Researcher: An arginine sits beside a hydrophobic patch on our target, a phage tail assembly protein from Vibrio. We start with a 68-residue minibinder.

The target is: MTTDHLEQTFTLLKPLETISTVTVKPLSRESSLEIEPKGETFQQAEKEALVMASTGLNQEELDALSNPDWLTLYEASYHFYNQTGYQLVDSEQPETDTTVTLFFSGERQVEFELPTLKLTKMADKINDDIKRACFILANLTGLEEDEIMRLPLPDYRSLVVAATHFLTKPAVYFQ

The starting binder is: MRLVASLLGVKPRLFERYKAKILEEFPDEFREFAREQGLDRPEQLDNAVLLFIAKYRGSGSPIAEVFR

The two are predicted to dock like this:
Amino acid sequence: MTTDHLEQTFTLLKPLETISTVTVKPLSRESSLEIEPKGETFQQAEKEALVMASTGLNQEELDALSNPDWLTLYEASYHFYNQTGYQLVDSEQPETDTTVTLFFSGERQVEFELPTLKLTKMADKINDDIKRACFILANLTGLEEDEIMRLPLPDYRSLVVAATHFLTKPAVYFQ
Amino acid sequence: MRLVASLLGVKPRLFERYKAKILEEFPDEFREFAREQGLDRPEQLDNAVLLFIAKYRGSGSPIAEVFR
Repeated sequence: MTTDHLEQTFTLLKPLETISTVTVKPLSRESSLEIEPKGETFQQAEKEALVMASTGLNQEELDALSNPDWLTLYEASYHFYNQTGYQLVDSEQPETDTTVTLFFSGERQVEFELPTLKLTKMADKINDDIKRACFILANLTGLEEDEIMRLPLPDYRSLVVAATHFLTKPAVYFQ
Repeated sequence: MRLVASLLGVKPRLFERYKAKILEEFPDEFREFAREQGLDRPEQLDNAVLLFIAKYRGSGSPIAEVFR
């Protein structure tokens, strides 16, 4: 098992005053909520916020990037933002397995409990989307809600994909 | 009621845009996917769309462009 998927480091084509390399890392689920697009797609300011959060660069440093370096850092930041842990390591997530591997959390394995009808009814009464998702995942995984919010976003997305299968497919597809 | 869309972070307007694009641009791929998942009945269409989003968003497939 390697750890080279956990981050990407780039040598800038045009170095900044004190910076010649930049490391891109995924956000936590919690941090990603500050980046969520207000409309249907990211606006430029939201793309910049994503890159700053993923690299630690400030606005002044970001504005000084050459455009090719900007595009490189944005693409890497967006891949960490948009992909599951499985996708980022070029692995296929099993659709029928109750075990999910968290590739960004030391390959921790999380065992899902199957959702009950009662759980779905309780979740349906929660009006806040973020709280509802956290409630569902906490009950299915046994993780605390604050643990879920602190997950690397790619690992959070892997849990969501697994939950989606259990919430949409009948039992025969899990035997 | 839309627990899965909520989990995926897909709001109703975005869901309808994705659904329309999937059916317009990748109808055969979607139909085969829905059949394979056992979600090919008319009342299961939205769940099949949600699973299709979950599978292809972030993937290397050309289908992923629907979600950018």

How do they meet?

Modeller: Binder helix 1 lies against that arginine, target R132, and the patch around A133, L137 and V160. Helix 4 rests on target T164, H165, T168 and K169. Every structure and outcome here is predicted by computation, and none is measured. Each round makes swaps in the baseline, the best design so far, and is compared with it.

Researcher: Round 1 makes L3->W, Q37->K and S59->K. Binder L3 rests against target T120, A123, D124 and R132, Q37 hydrogen-bonds to target E95 and K169, and S59 grazes target Q87. What happens?

Modeller: Predicted binding is greatly reduced, and no reliable complex emerges. Tryptophan may be too bulky for its site, but any of the three swaps could be responsible.

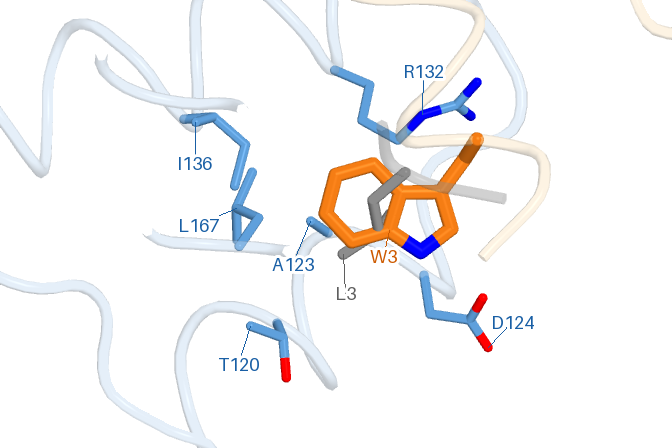
L3->W near target T120, A123, D124 and R132, with the old side chain gray, the new one orange and target residues blue. Throughout, dashed lines are the polar contacts of just the one model drawn; the description keeps to bonds found in a majority of the models.

Researcher: Round 2 tries L3->I at that same site, with K21->R in helix 2, where the lysine has no lasting target contact.

Modeller: Predicted binding improves, and both swaps join the baseline. I3 meets target A123, D124 and now I136, while binder R2 gains a hydrogen bond to the backbone of target I126. R21 makes no steady contact, so a better fit from isoleucine's branching is plausible, though not isolated.

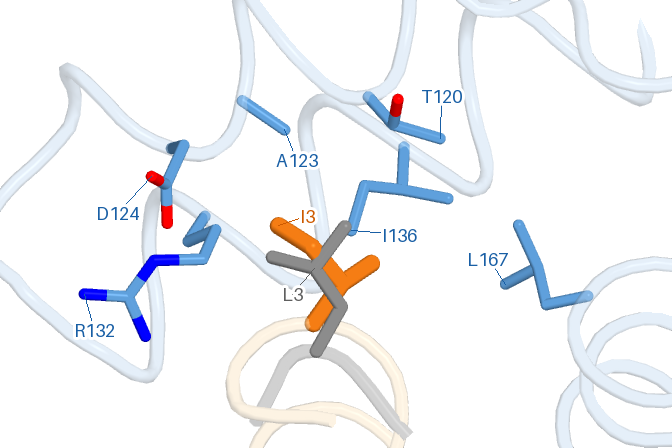
L3->I among target A123, D124, R132 and I136.

Researcher: Round 3 is A5->L, at a helix 1 position with no steady hold on the target.

Modeller: This improves predicted binding, and L5 is carried forward. It finds no partner either, while binder V4 loses packing with target T168 and L8 with target V160. The contacts don't explain the gain.

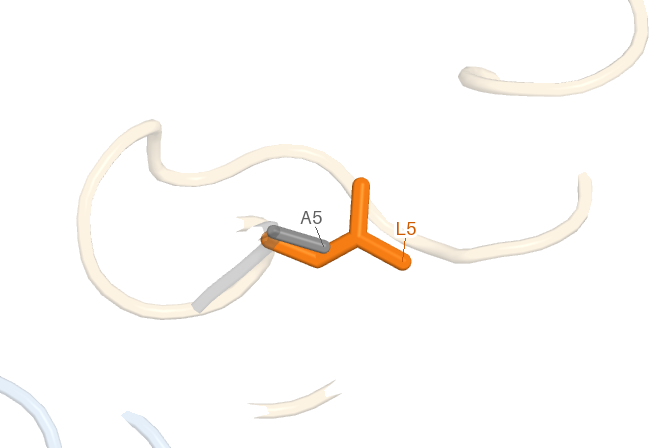
A5->L, with no target residue near enough to draw.

Researcher: Round 4 pairs R2->E with S59->T. Binder R2 lies against target R132 and hydrogen-bonds to N127 and the backbones of D124 and I126. S59 just brushes target Q87.

Modeller: The pair reduces predicted binding. E2 forms a salt bridge with target R132, and T59 remains marginal. Turning charge repulsion into attraction may not repay the loss of arginine's hydrogen bonds, although T59 could contribute too.

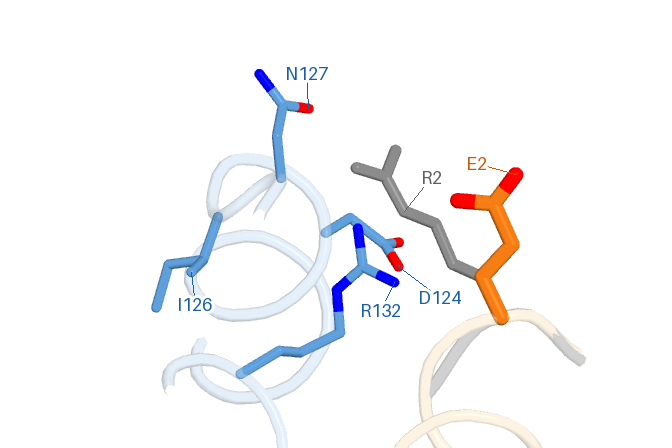
R2->E beside target D124, I126, N127 and R132.

Researcher: Round 5 brings R13->E, E36->R and R68->P. Binder R13 and E36 have no regular target partners, and R68 leans on target Y78.

Modeller: Predicted binding is improved, so all three enter the baseline. R36 makes a salt bridge with target E95, while binder K55 moves its bridge from E95 to target E92. P68 meets target T41, and E13 has no steady contact. Engaging both target glutamates may be the benefit, but no swap is tested alone.

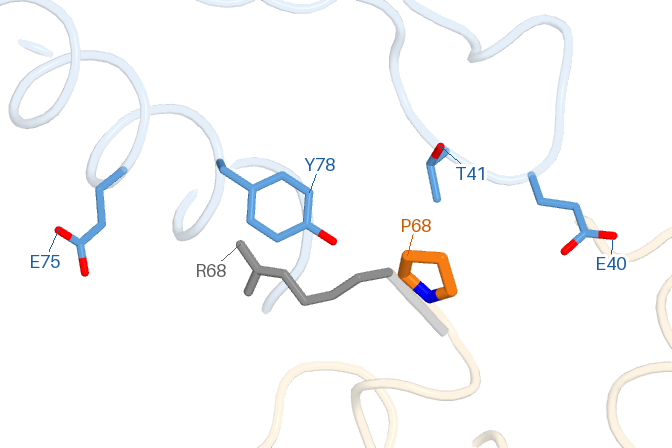
R68->P near target E40, T41 and Y78.

Researcher: What about round 6, L39->H with S59->T? Both are in binder loops, L39 against target K169 and S59 skimming target Q87.

Modeller: They reduce predicted binding. H39 keeps the K169 contact and hydrogen-bonds to the backbone of target T168, but binder N47 loses its bond to that backbone, and L51 shifts from target T164 to T168. The new bond may merely displace an existing one.

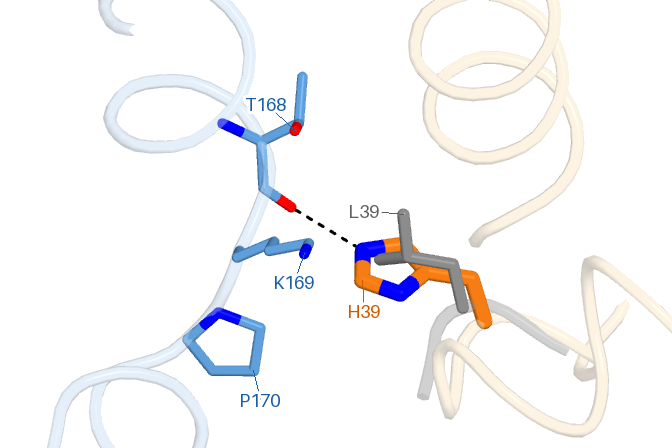
L39->H beside target T168, K169 and P170.

Researcher: Round 7 makes S6->F and R57->S. Binder S6 sits against target D129. R57 bonds through its backbone to target Q87 and lies near the like-charged target R157.

Modeller: The reduction in predicted binding is large. F6 contacts target D129 and R132, and S57 keeps the backbone bond without the repulsion. However, binder R2 loses its bond to target N127, and N47 its bond to target T168. The ring may unsettle the binder's seating, though its effect can't be separated from that of S57.

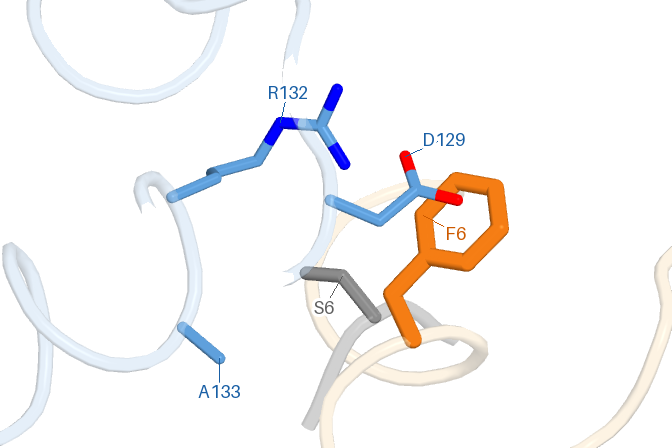
S6->F next to target D129, R132 and A133.

Researcher: Round 8 is V4->N alone. That helix 1 valine nestles against target T164 and L167.

Modeller: Predicted binding is reduced. N4 only grazes target T164, L167 and T168. Asparagine is close to valine in size but polar, so this spot probably favors nonpolar packing over an amide that needs hydrogen-bond partners.

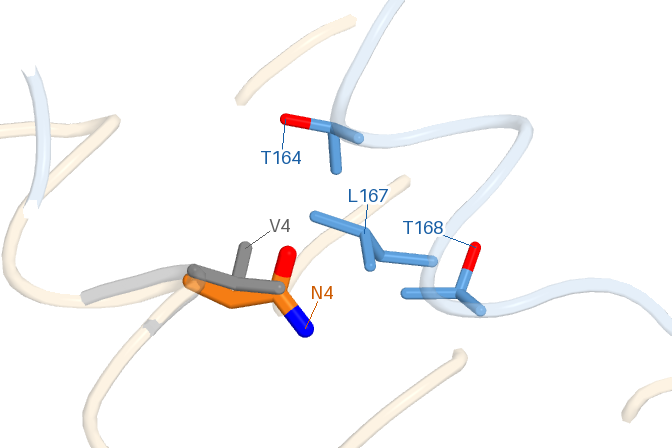
V4->N facing target T164, L167 and T168.

Researcher: Round 9 combines Q37->D, N47->T and A54->Q. Binder Q37 bonds to target E95 and K169. On helix 4, N47 bonds to the backbone of target T168, and A54 touches target T164.

Modeller: Together they sharply reduce predicted binding. Q54 gains hydrogen bonds to target V161, T164 and H165, but binder L51 loses its packing with the latter two. T47 lacks the backbone bond, and D37, despite a backbone bond to target Y173, puts negative charge near target E95. Repulsion and disturbed packing may outweigh the new bonds.

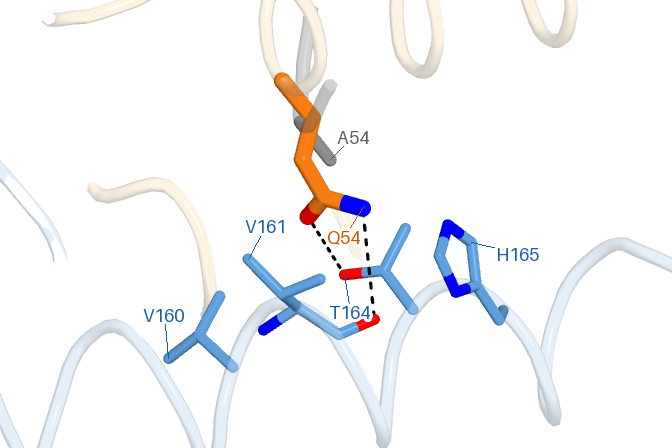
A54->Q by target V161, T164 and H165.

Researcher: Round 10 has I3->S, S6->F and Q37->E. Binder I3 now contacts target T120, A123, D124 and I136, S6 meets target D129, and Q37 links target E95 and K169.

Modeller: Predicted binding is far lower, and the binder has no dependable placement, so there are no contacts to read. Losing a hydrophobic anchor, adding bulk and putting an acid near target E95 are all possible causes.

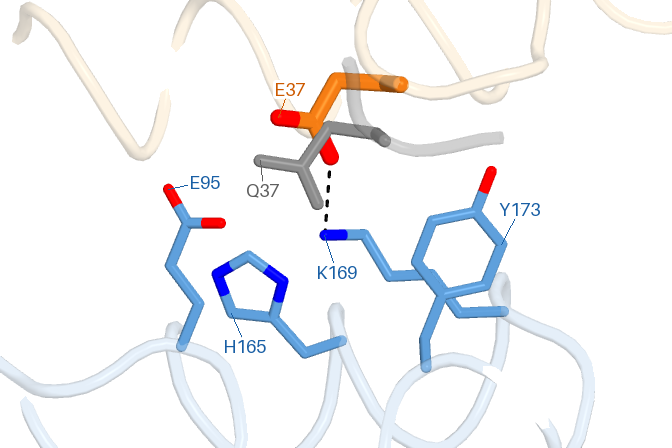
Q37->E near target E95, K169 and Y173.

Researcher: Round 11 makes I3->L, G38->I and R57->V. Binder I3 occupies the site by target A123 and I136, G38 brushes target Y173, and R57 has its backbone bond to target Q87.

Modeller: These greatly reduce predicted binding. Yet L3 keeps isoleucine's partners and adds target R132, I38 reaches target V172 and Y173, and V57 retains the backbone bond. Binder K55 loses its bridge to target E92, but the contacts hardly explain so large a drop. The loop might need glycine's flexibility.

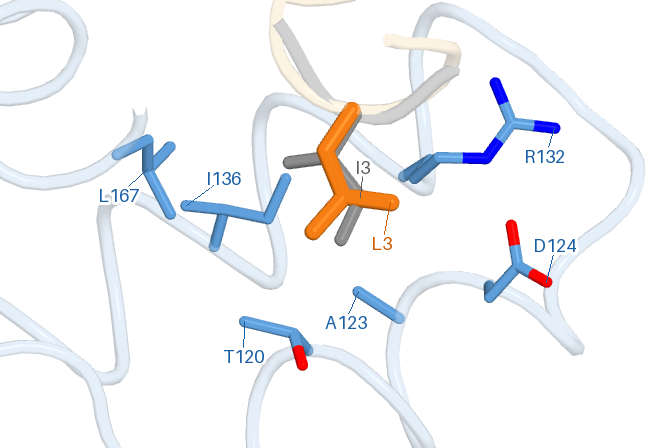
I3->L among target T120, A123, R132 and I136.

Researcher: Round 12 tries R2->E, L7->Y and Q37->R. Binder R2 bonds to target I126 and N127, and Q37 to target E95 and K169. L7 is tucked among target A133, I136, L137 and V160.

Modeller: Predicted binding is heavily reduced, with no trustworthy bound arrangement. Tyrosine's larger ring and hydroxyl may suit that hydrophobic patch poorly, but the two charge changes could matter as well.

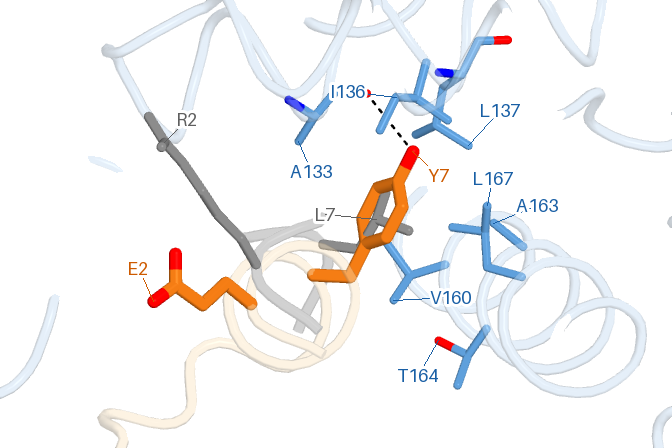
L7->Y and R2->E, with target A133, I136, L137 and V160 drawn.

Researcher: Round 13 pairs I3->V with L8->F. Binder I3 spans target T120, A123, D124 and I136, while L8 only just reaches target V160 and T164.

Modeller: Here predicted binding is reduced. F8 settles against target V160 and T164, but V3 keeps only target A123 and I136, and binder N47 loses its bond to target T168. Valine may underfill its site, or the ring may nudge helix 4.

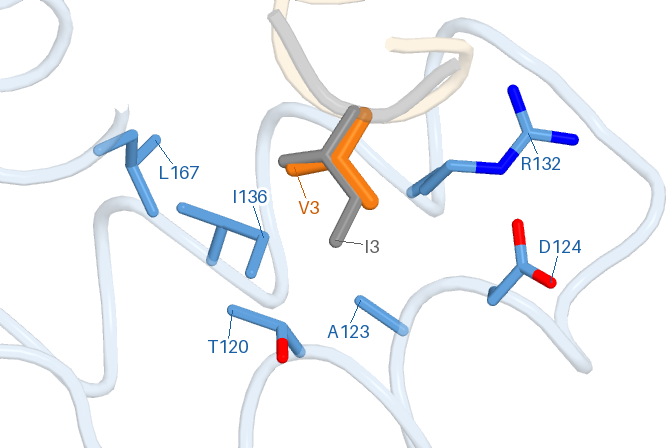
I3->V beside target T120, A123, D124 and I136.

Researcher: Round 14 changes the same isoleucine, I3->S, along with A54->L, where alanine rests on target T164.

Modeller: Predicted binding drops steeply. S3 makes only glancing contacts. L54 meets target V161 and T164, while binder L51 loses T164, as it does alongside Q54. That suggests larger residues at binder position 54 crowd their neighbor, though the underfilled site at position 3 could account for the drop.

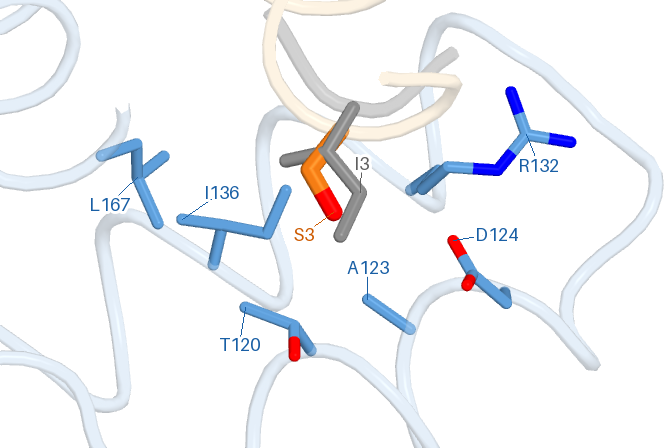
I3->S near target A123, D124, R132 and I136.

Researcher: Round 15 makes V4->Q, S6->K and S59->L. Binder V4 contacts target T164 and L167, S6 touches target D129, and S59 skims target Q87.

Modeller: The result is a large reduction in predicted binding, and no convincing complex forms. A polar Q4 may share the drawback of N4, and K6 would put positive charge near target R132, but neither idea is isolated.

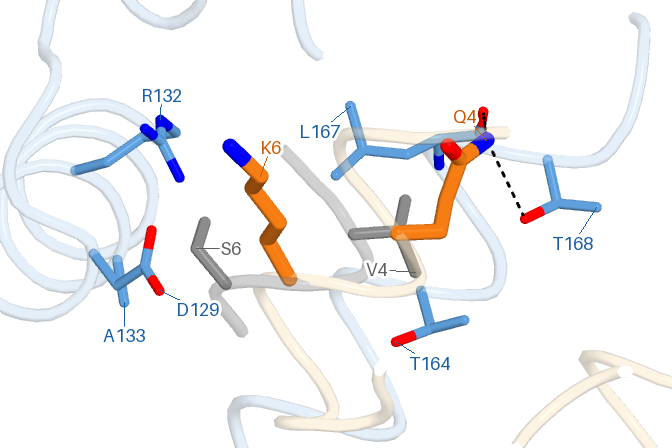
V4->Q and S6->K with target D129, R132, T164 and L167.

Researcher: Round 16 is N47->S with G58->Q. Binder N47 bonds to the backbone of target T168, and the backbone of G58 bonds to target Q83.

Modeller: Predicted binding is much reduced. S47 touches T168 without the bond. Q58 lies against target N82 and Q83 and takes over the backbone bond to target Q87 from binder R57, while K55 loses its bridge to target E92. Serine may be too short, and replacing glycine may reshape the loop.

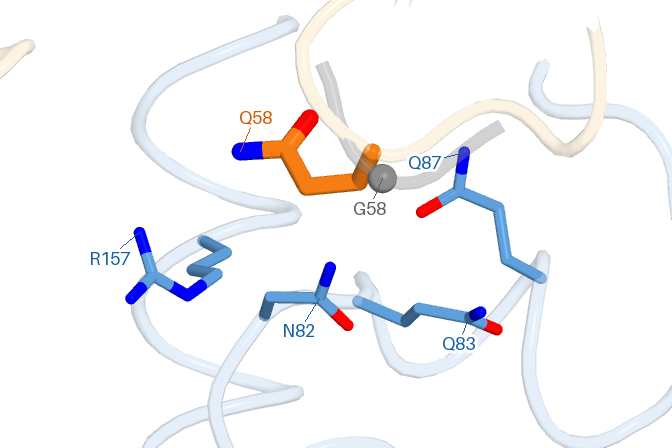
G58->Q by target N82, Q83 and Q87.

Researcher: Round 17 is S59->K alone, at the loop serine that grazes target Q87.

Modeller: It greatly reduces predicted binding. K59 still scarcely reaches Q87. Elsewhere, binder S6 gains contacts with target R132 and A133, and K55 loses its bridge to target E92. The local contacts don't explain the loss, so an indirect effect on the loop is possible.

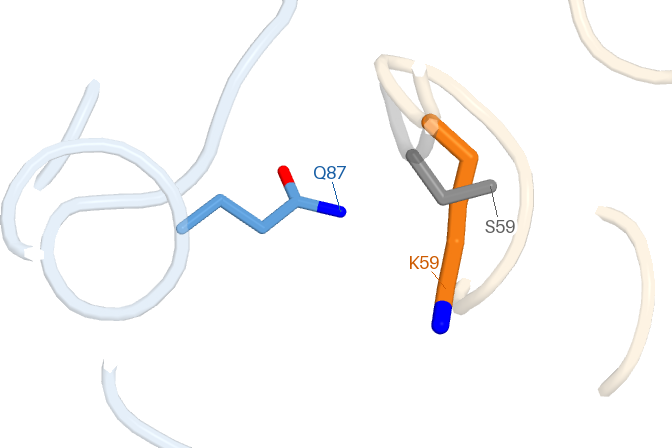
S59->K beside target Q87.

Researcher: Which design comes out best?

Modeller: The baseline from round 5, carrying L3->I, A5->L, R13->E, K21->R, E36->R and R68->P. Its predicted binding is greatly improved over the start, and its interface is confidently modelled.

Its sequence is: MRIVLSLLGVKPELFERYKARILEEFPDEFREFARRQGLDRPEQLDNAVLLFIAKYRGSGSPIAEVFP

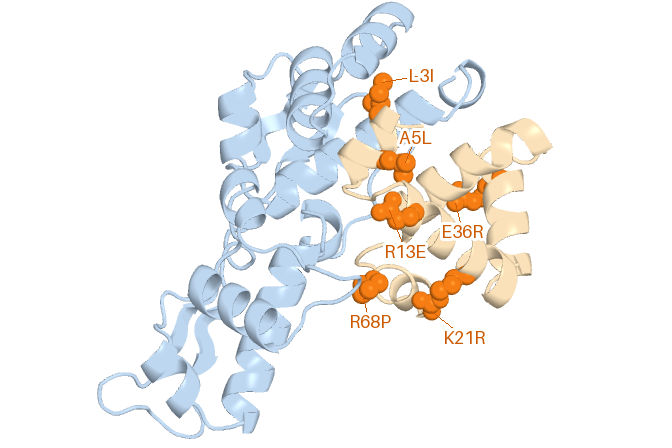
The whole final complex, with the target pale blue, the binder pale orange and side chains that differ from the start as orange spheres.

Researcher: So what does this target want from a binder?

Modeller: The predictions favor medium-sized nonpolar side chains along helix 1: I3 against target A123 and I136, V4 against target T164 and L167, and L7 among target A133, L137 and V160. Beside them, binder R2 supplies hydrogen bonds to target I126 and N127 despite lying near R132.

On helix 4, they favor L51 and a small A54 over target T164, with N47 reaching the backbone of target T168. Positive charges at binder positions 36 and 55 pair with target E95 and E92, a neutral Q37 links target E95 and K169, and binder L14 and R17 engage target E40.

They disfavor asparagine at binder position 4 and lysine at 59, each tested alone. Combined swaps also argue, less certainly, against very small or bulky residues at 3, bulk at 6, 7 and 54, charge at 37, and replacing the loop glycines at 38 and 58. Swaps that add contacts while displacing established ones often lower predicted binding, so judge each by its effect on the whole interface.